Mutating a nanobody against ribosomal protein uL22c

A protein surface that mixes greasy and polar side chains poses a double problem: a binder must cover the former while offering partners to any of the latter that it shields from water. The largely helical site studied here, on large ribosomal subunit protein uL22c from Phaeodactylum tricornutum, was of this kind, with leucine, methionine and aromatic residues lying among glutamate, glutamine and histidine. All structures and binding effects described below were computed, and only experiment could confirm them.

The target sequence was: MSNTQSVTAVAKYIRMSPHKIRRVLDQIRGRSYQEALMILEFLPYDAGGPIWQVIHSAAANAKHNSGLDKKKLIIDKVFADEGPKLKRIRPRAQGRAYKILKPTCHITVVMKAID

The starting nanobody was: EVQLVESGGGLVQAGDSLRLSCTASGRTSSIFTTAWFRQAPGKEREFVSVINFRVRRIDYADSVRGRFSISADSAKNTVYLQMNSLKPEDTAVYYCAVATTPLGPDYYIPESYDHWGQGTQVTVSS

Predicted structure:
């Protein structure tokens, strides 16, 4: 049954919309660890940075905690959930203050080791 | 093609600071990653520090973490390595290198880099 080891990492409260994150996650689902990082570096999207960091940290933790070979990791599941919206107050220079809601999301990455 | 020129090396005493510069010319818009490597006599070239411009990542070798810092001035196409609290063990030829393709996790590996400078000598006496 489940001899495949997996590693999960979550980055919470990323200050981007889940939609922007999901578009980039779709590019790396099913890719190897190496390919995923290379794709994120190549793509001209701001979402690449946070996702790169989550994957890189997850792989480092997998090696440190479980001795897993990073070269054998693949991106099994990736998804983004909505986080709380952050309230921002527009300056009074326009006659009155008003608020803007800025989206956040939570990024989950599950990697599995292949044999 | 990309050309790199290092400068700022020299002879200093332990505890001193130096700042190395790596100035790029040519097709600099194609640069993804700039790194510093060093090579002491009789030893292999070793990773020192990296800056990745696409994902905004900076990293350091453990032996220099906390003492060295990497930075960039994009207007001058120049990457700097500020080296503080220098030790005799830091004596080496320092090279800058750039990658014009994504490296992913292989940013520590000298063979991953496309273009190299000629190197600048740093000598730290006790």

Residues are numbered sequentially along each chain, without an antibody numbering scheme. In the starting model, the binder's CDR1 placed F32 against target F42, CDR2 reached from target E41 to W52 and Q53, and CDR3 lay along the helix bearing Y33, Q34, L37 and M38. Target E41 received hydrogen bonds from binder N52 and from the backbone of binder L103 and G104. Each trial mutated the running best, initially this design, and was compared with it.

Trial 1, P105Y+D106Y in CDR3, was predicted to be severely damaging. Binder P105 had rested on target Y33, Q34 and L37, while binder D106 hydrogen-bonded to Q34. The variant could not be placed reliably on the target, so it offered no new contacts to interpret, and neither tyrosine could be blamed individually.

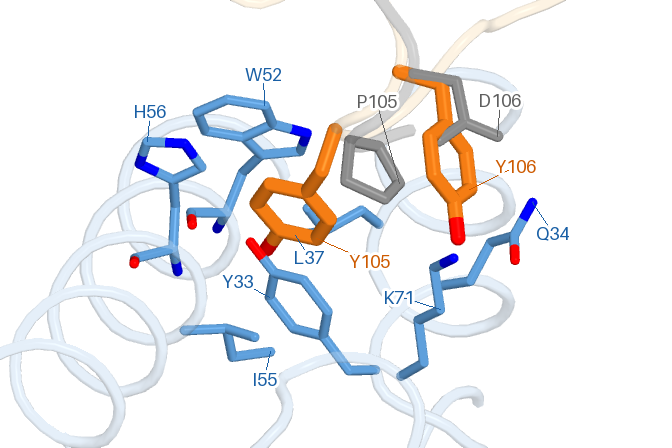
P105Y+D106Y overlaid on the earlier pose near target Y33, Q34 and L37, with old side chains in gray, new ones in orange and target residues in blue. Only one of the repeated predictions is pictured each time, with dashes for its possible hydrogen bonds; a bond that most other predictions lack is treated as absent in the text.

In trial 2, P105Y+Y107R was also predicted to be severely damaging. Besides replacing the same proline, it put a positive charge at binder position 107, where tyrosine had only grazed target W52 and H56. Again no dependable pose emerged. Both variants shared P105Y, but each carried another mutation that could have been responsible.

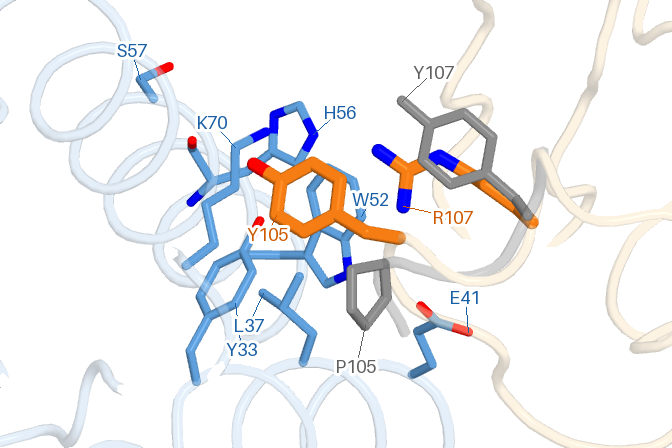
P105Y+Y107R overlaid on the earlier pose near target Y33, L37, W52 and H56.

Trial 3 introduced R56G+R57Y in CDR2 and was predicted to be advantageous. Binder R56 had formed a salt bridge with target D46, whereas the glycine merely brushed target Q53. Binder R57 had lain against target W52 and hydrogen-bonded to Q53; the tyrosine gave up that bond but packed against both W52 and H56. A broad ring plausibly suited these aromatic neighbours well enough to outweigh the lost polar contacts. This variant became the running best.

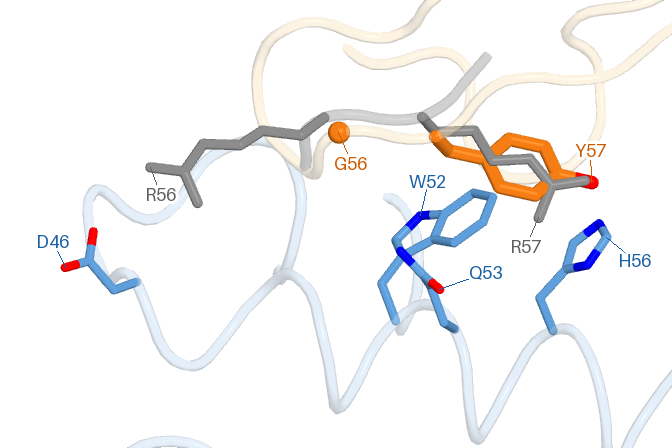
R56G+R57Y with target D46, W52, Q53 and H56.

For Y57K+P105F, in trial 4, the prediction was severe damage. Lysine removed the binder ring that had just settled on target W52 and H56, and phenylalanine replaced the proline on target Y33, Q34 and L37. With both ends of the interface altered and no trustworthy pose, the cause remained unresolved.

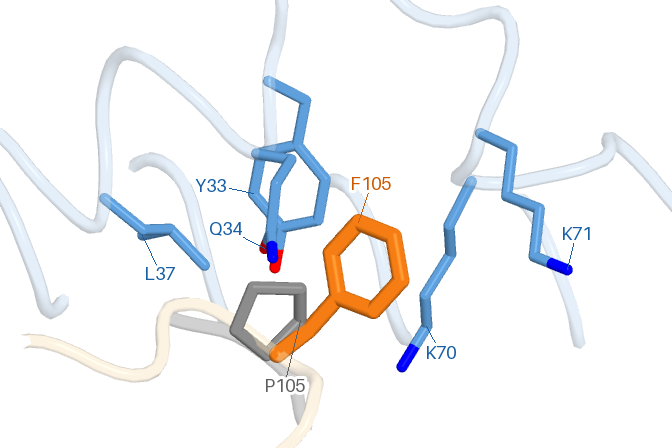
P105F with target Y33, Q34, L37, K70 and K71.

Trial 5, V55L+Y57L in CDR2, was predicted to be damaging. Binder V55 had nestled against target E41, G49 and W52. Leucine there lost G49 but made a backbone hydrogen bond to Q53, while binder L57 held W52 without reaching H56. Binder R54 gained hydrogen bonds to the target backbone at L40, E41 and L43, yet binder N52 lost its bond to E41. The pattern suggested that the loop had resettled less favorably around the two leucines.

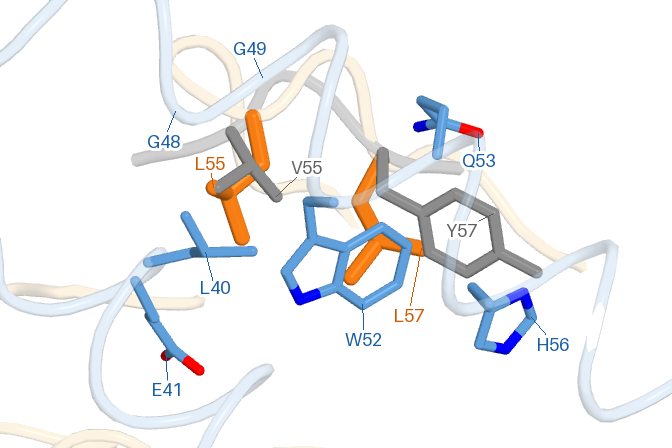
V55L+Y57L with target E41, G49, W52, Q53 and H56.

V55F alone, in trial 6, was predicted to be damaging as well. The ring kept the valine's partners and added target L40 and G48, and binder R54 acquired bonds to the target backbone at E41, L43 and Y45. Elsewhere, however, binder F32 came away from target F42 and binder P102 from target M38. The bulkier residue seemed to have bought local contact at the expense of the fit of the other loops.

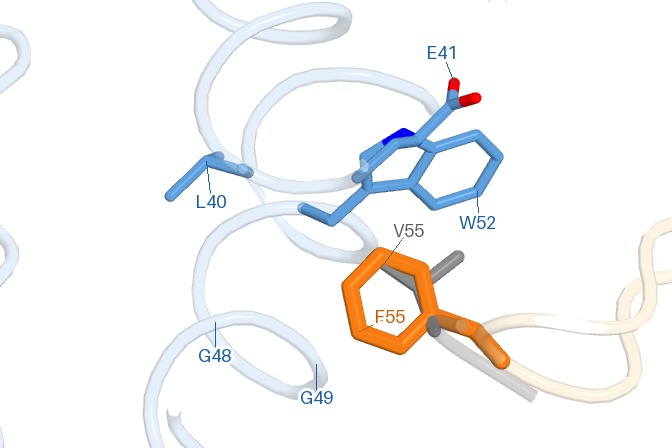
V55F with target L40, E41, G48, G49 and W52.

Trial 7 combined L103Y+D106N in CDR3, a pairing predicted to be severely damaging. Binder L103 had bonded to target E41 through its backbone, and binder D106 to target Q34. Tyrosine retains that backbone group and asparagine can still form hydrogen bonds, so the old contacts did not explain why the variant lacked a credible pose.

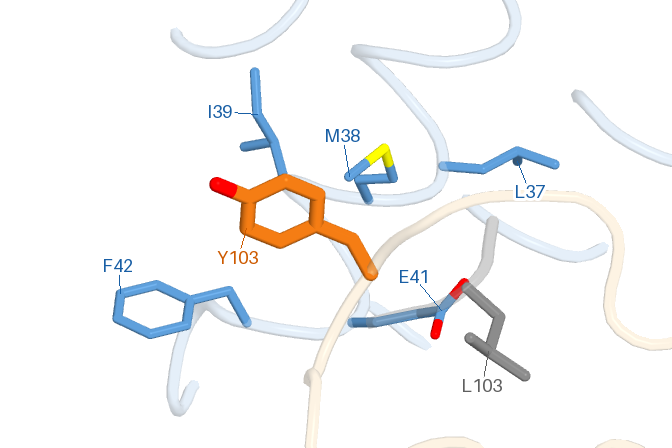
L103Y overlaid on the earlier pose near target L37, M38, E41 and F42.

In trial 8, N52R+P102K was predicted to be severely damaging. Binder N52 had hydrogen-bonded to target E41, and binder P102 had packed against M38, E41 and F42. Positive charges might seem natural partners for a glutamate, but the complex could no longer be modelled with confidence. Long, flexible side chains may have fitted poorly where compact ones had sat.

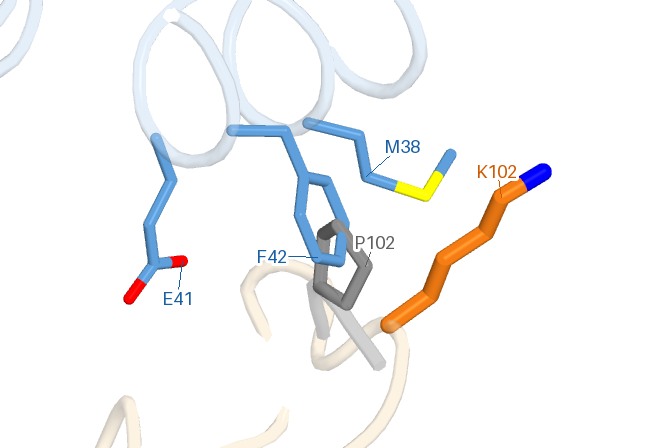
P102K with target M38, E41 and F42.

Trial 9, the reversion G56R, was predicted to be advantageous. Like the glycine, the restored binder arginine only skimmed target Q53, and its original salt bridge with target D46 did not return. Neighbouring binder V55 instead gained a backbone hydrogen bond to Q53, perhaps because replacing a flexible glycine steadied the loop. This became the running best. It differed from the start only by R57Y, which established the predicted benefit of that tyrosine on its own.

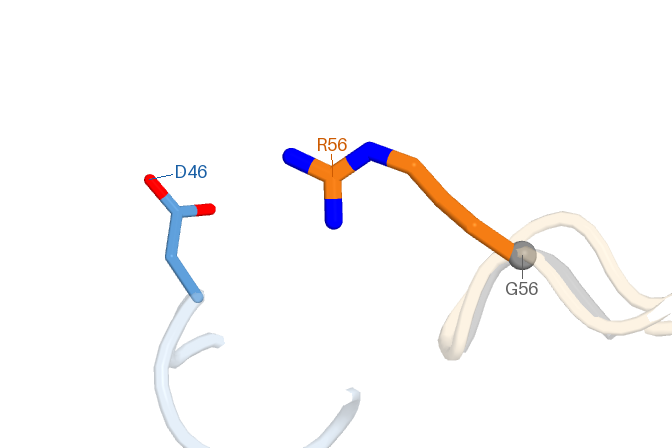
G56R with target D46.

Y57S+Y107L, in trial 10, was predicted to be severely damaging. Binder S57 still touched target W52 but no longer covered H56. Binder Y107, which by now hydrogen-bonded to H56, gave way to a leucine lying against W52. Although binder Y108 took over bonding to H56, the bonds from binder N52 to target E41 and from binder V55 to target Q53 disappeared. Losing the ring at 57 was a plausible cause, though it was not isolated.

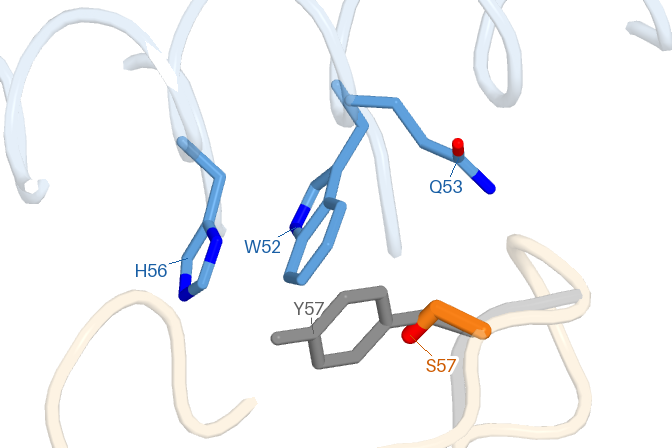
Y57S with target W52, Q53 and H56.

Trial 11 made F32I+R54Y, in CDR1 and CDR2, and was predicted to be severely damaging. Binder F32 had packed against target F42, whereas isoleucine made only glancing contact with E41. Binder Y54 lay against E41 as the arginine had, but lacked its hydrogen bond to the F42 backbone. Both holds on F42 were thus released, along with a positive charge beside the glutamate, and any of these losses could have contributed.

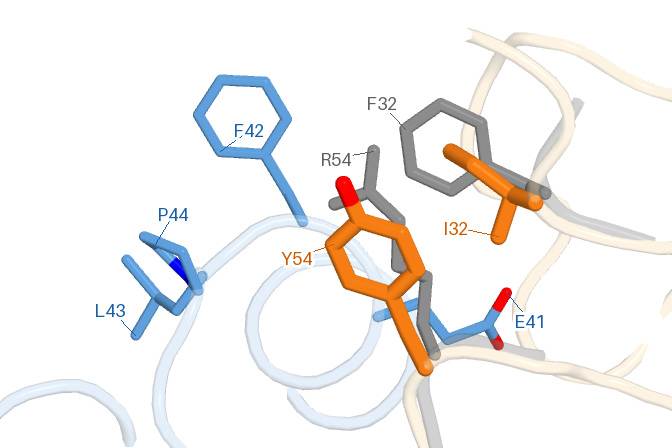
F32I+R54Y with target E41, F42, L43 and P44.

In trial 12, F32Y+P105Y was predicted to be advantageous. Binder Y32 packed against target E41 instead of F42. Binder Y105 kept the proline's contacts with target Y33, Q34 and L37, extended to K70 and formed a backbone hydrogen bond to Q34. Unlike proline, tyrosine has a backbone NH available for bonding, and its ring can lie along a lysine's hydrocarbon chain. Binder L103 also gained a backbone bond to target Q34, binder R54 bonded to the target E41 backbone, and binder Y107 packed against target H56. The pair became the running best, with the credit undivided. P105Y had fared very differently in trials 1 and 2, so its effect apparently depended on the surrounding sequence.

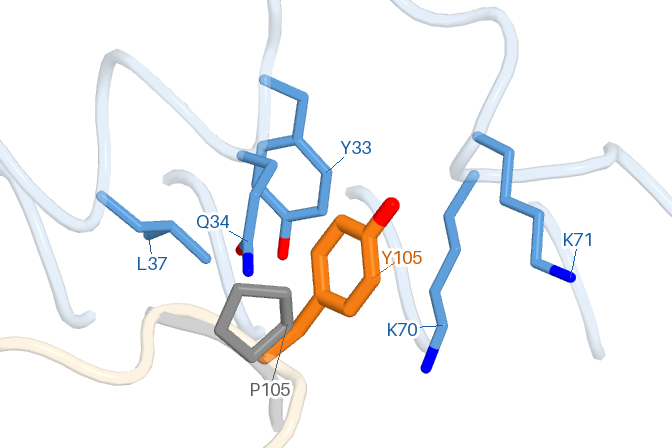
P105Y with target Y33, Q34, L37, K70 and K71.

The single mutation Y105D, in trial 13, was predicted to be severely damaging. The tyrosine's contacts with target Y33, Q34, L37 and K70 vanished, the binder shifted on the target, and binder Y32 left target E41. In the new pose the aspartate lay near the like charge of target D46. A short, charged side chain was probably a poor cover for the largely nonpolar patch that proline and tyrosine had both occupied.

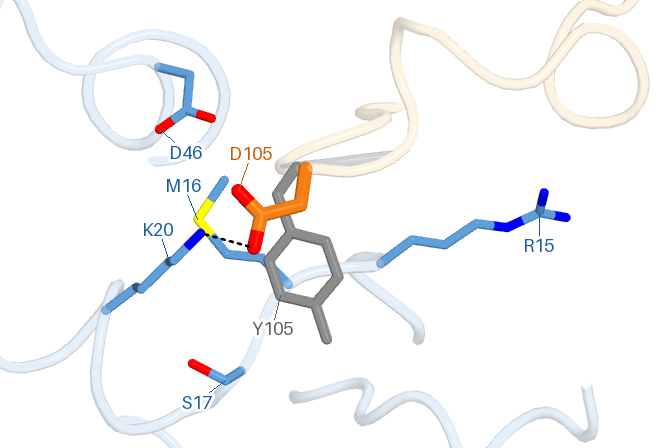
Y105D, with the earlier binder overlaid on the new pose, near target R15, M16, S17, K20 and D46.

Trial 14, Y57F+Y105P, was predicted to be damaging. Binder F57 preserved the packing against target W52 and H56. Proline at 105 retained target Y33, Q34 and L37 but gave up K70 and the backbone bond to Q34, while binder L103 lost its own bond to Q34 and binder Y32 its contact with target E41. The visible losses pointed towards position 105, although a role for the missing hydroxyl at 57 could not be excluded.

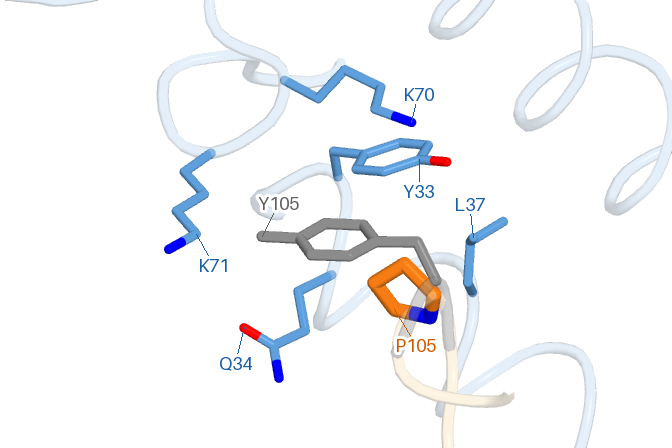
Y105P with target Y33, Q34, L37, K70 and K71.

D106L+Y107G, in trial 15, was predicted to be tolerated, with essentially no change. Binder L106 scarcely reached target Q34, to which the aspartate had hydrogen-bonded, and binder G107 made no lasting contact where tyrosine had packed against and bonded to target H56. These contacts therefore appeared dispensable, perhaps because other binder residues already engaged both partners. The running best was kept.

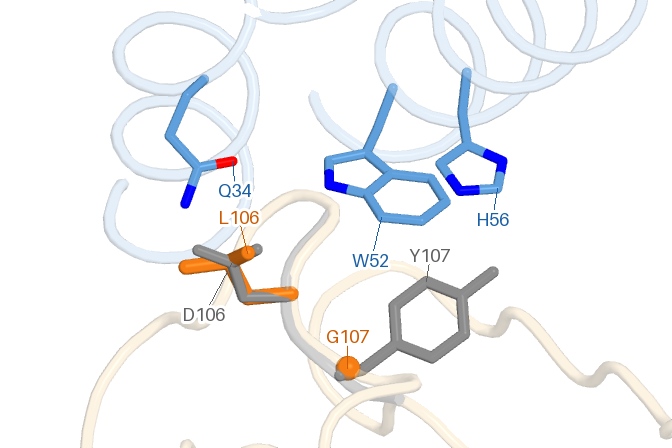
D106L+Y107G with target Q34, W52 and H56.

Trial 16, R56Y+G104R, was predicted to be severely damaging. Binder R56 had by then formed a backbone hydrogen bond to target Q53, and binder G104 one to target E41. The variant yielded no reliable pose. Arginine may have found no room where glycine brought the backbone close to the helix, but the tyrosine's share was unknown.

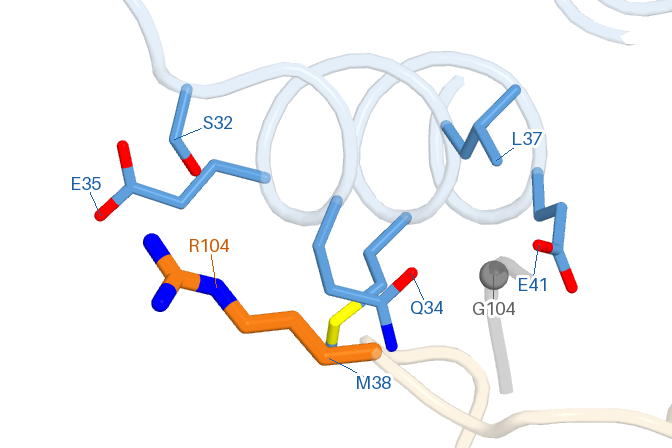
G104R overlaid on the earlier pose near target Q34, L37, M38 and E41.

The best design overall was that of trial 12, carrying F32Y+R57Y+P105Y. It had a confidently modelled interface and was predicted to be far better than the start.

Its sequence was: EVQLVESGGGLVQAGDSLRLSCTASGRTSSIYTTAWFRQAPGKEREFVSVINFRVRYIDYADSVRGRFSISADSAKNTVYLQMNSLKPEDTAVYYCAVATTPLGYDYYIPESYDHWGQGTQVTVSS

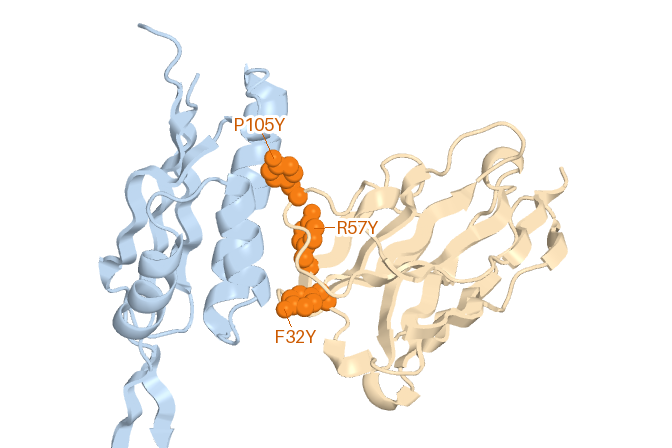
The final complex, with the target in pale blue, the binder in pale orange and side chains differing from the start as orange spheres.

Taken together, the predictions favored a binder that surrounded target E41 and covered the patches on either side with aromatic rings. Around E41, the preferred arrangement was Y32, a hydrogen-bonding N52, an R54 reaching the target backbone, a compact P102 and the backbone of L103 and G104, although these positions were only ever changed in pairs. Binder position 57 favored tyrosine against target W52 and H56, and position 105, in company with Y32, favored tyrosine across target Y33, Q34, L37 and K70. Position 55 was best left a small hydrophobic valine, and arginine at 56 outperformed glycine even without a salt bridge, while 106 and 107 accepted at least one joint replacement. The predictions argued against bulk at 55, aspartate at 105 and, less directly, exchanging the ring at 57 for a nonaromatic side chain or crowding long cationic residues into positions 52, 102 and 104. Added contacts were not enough when the rest of the interface loosened to accommodate them.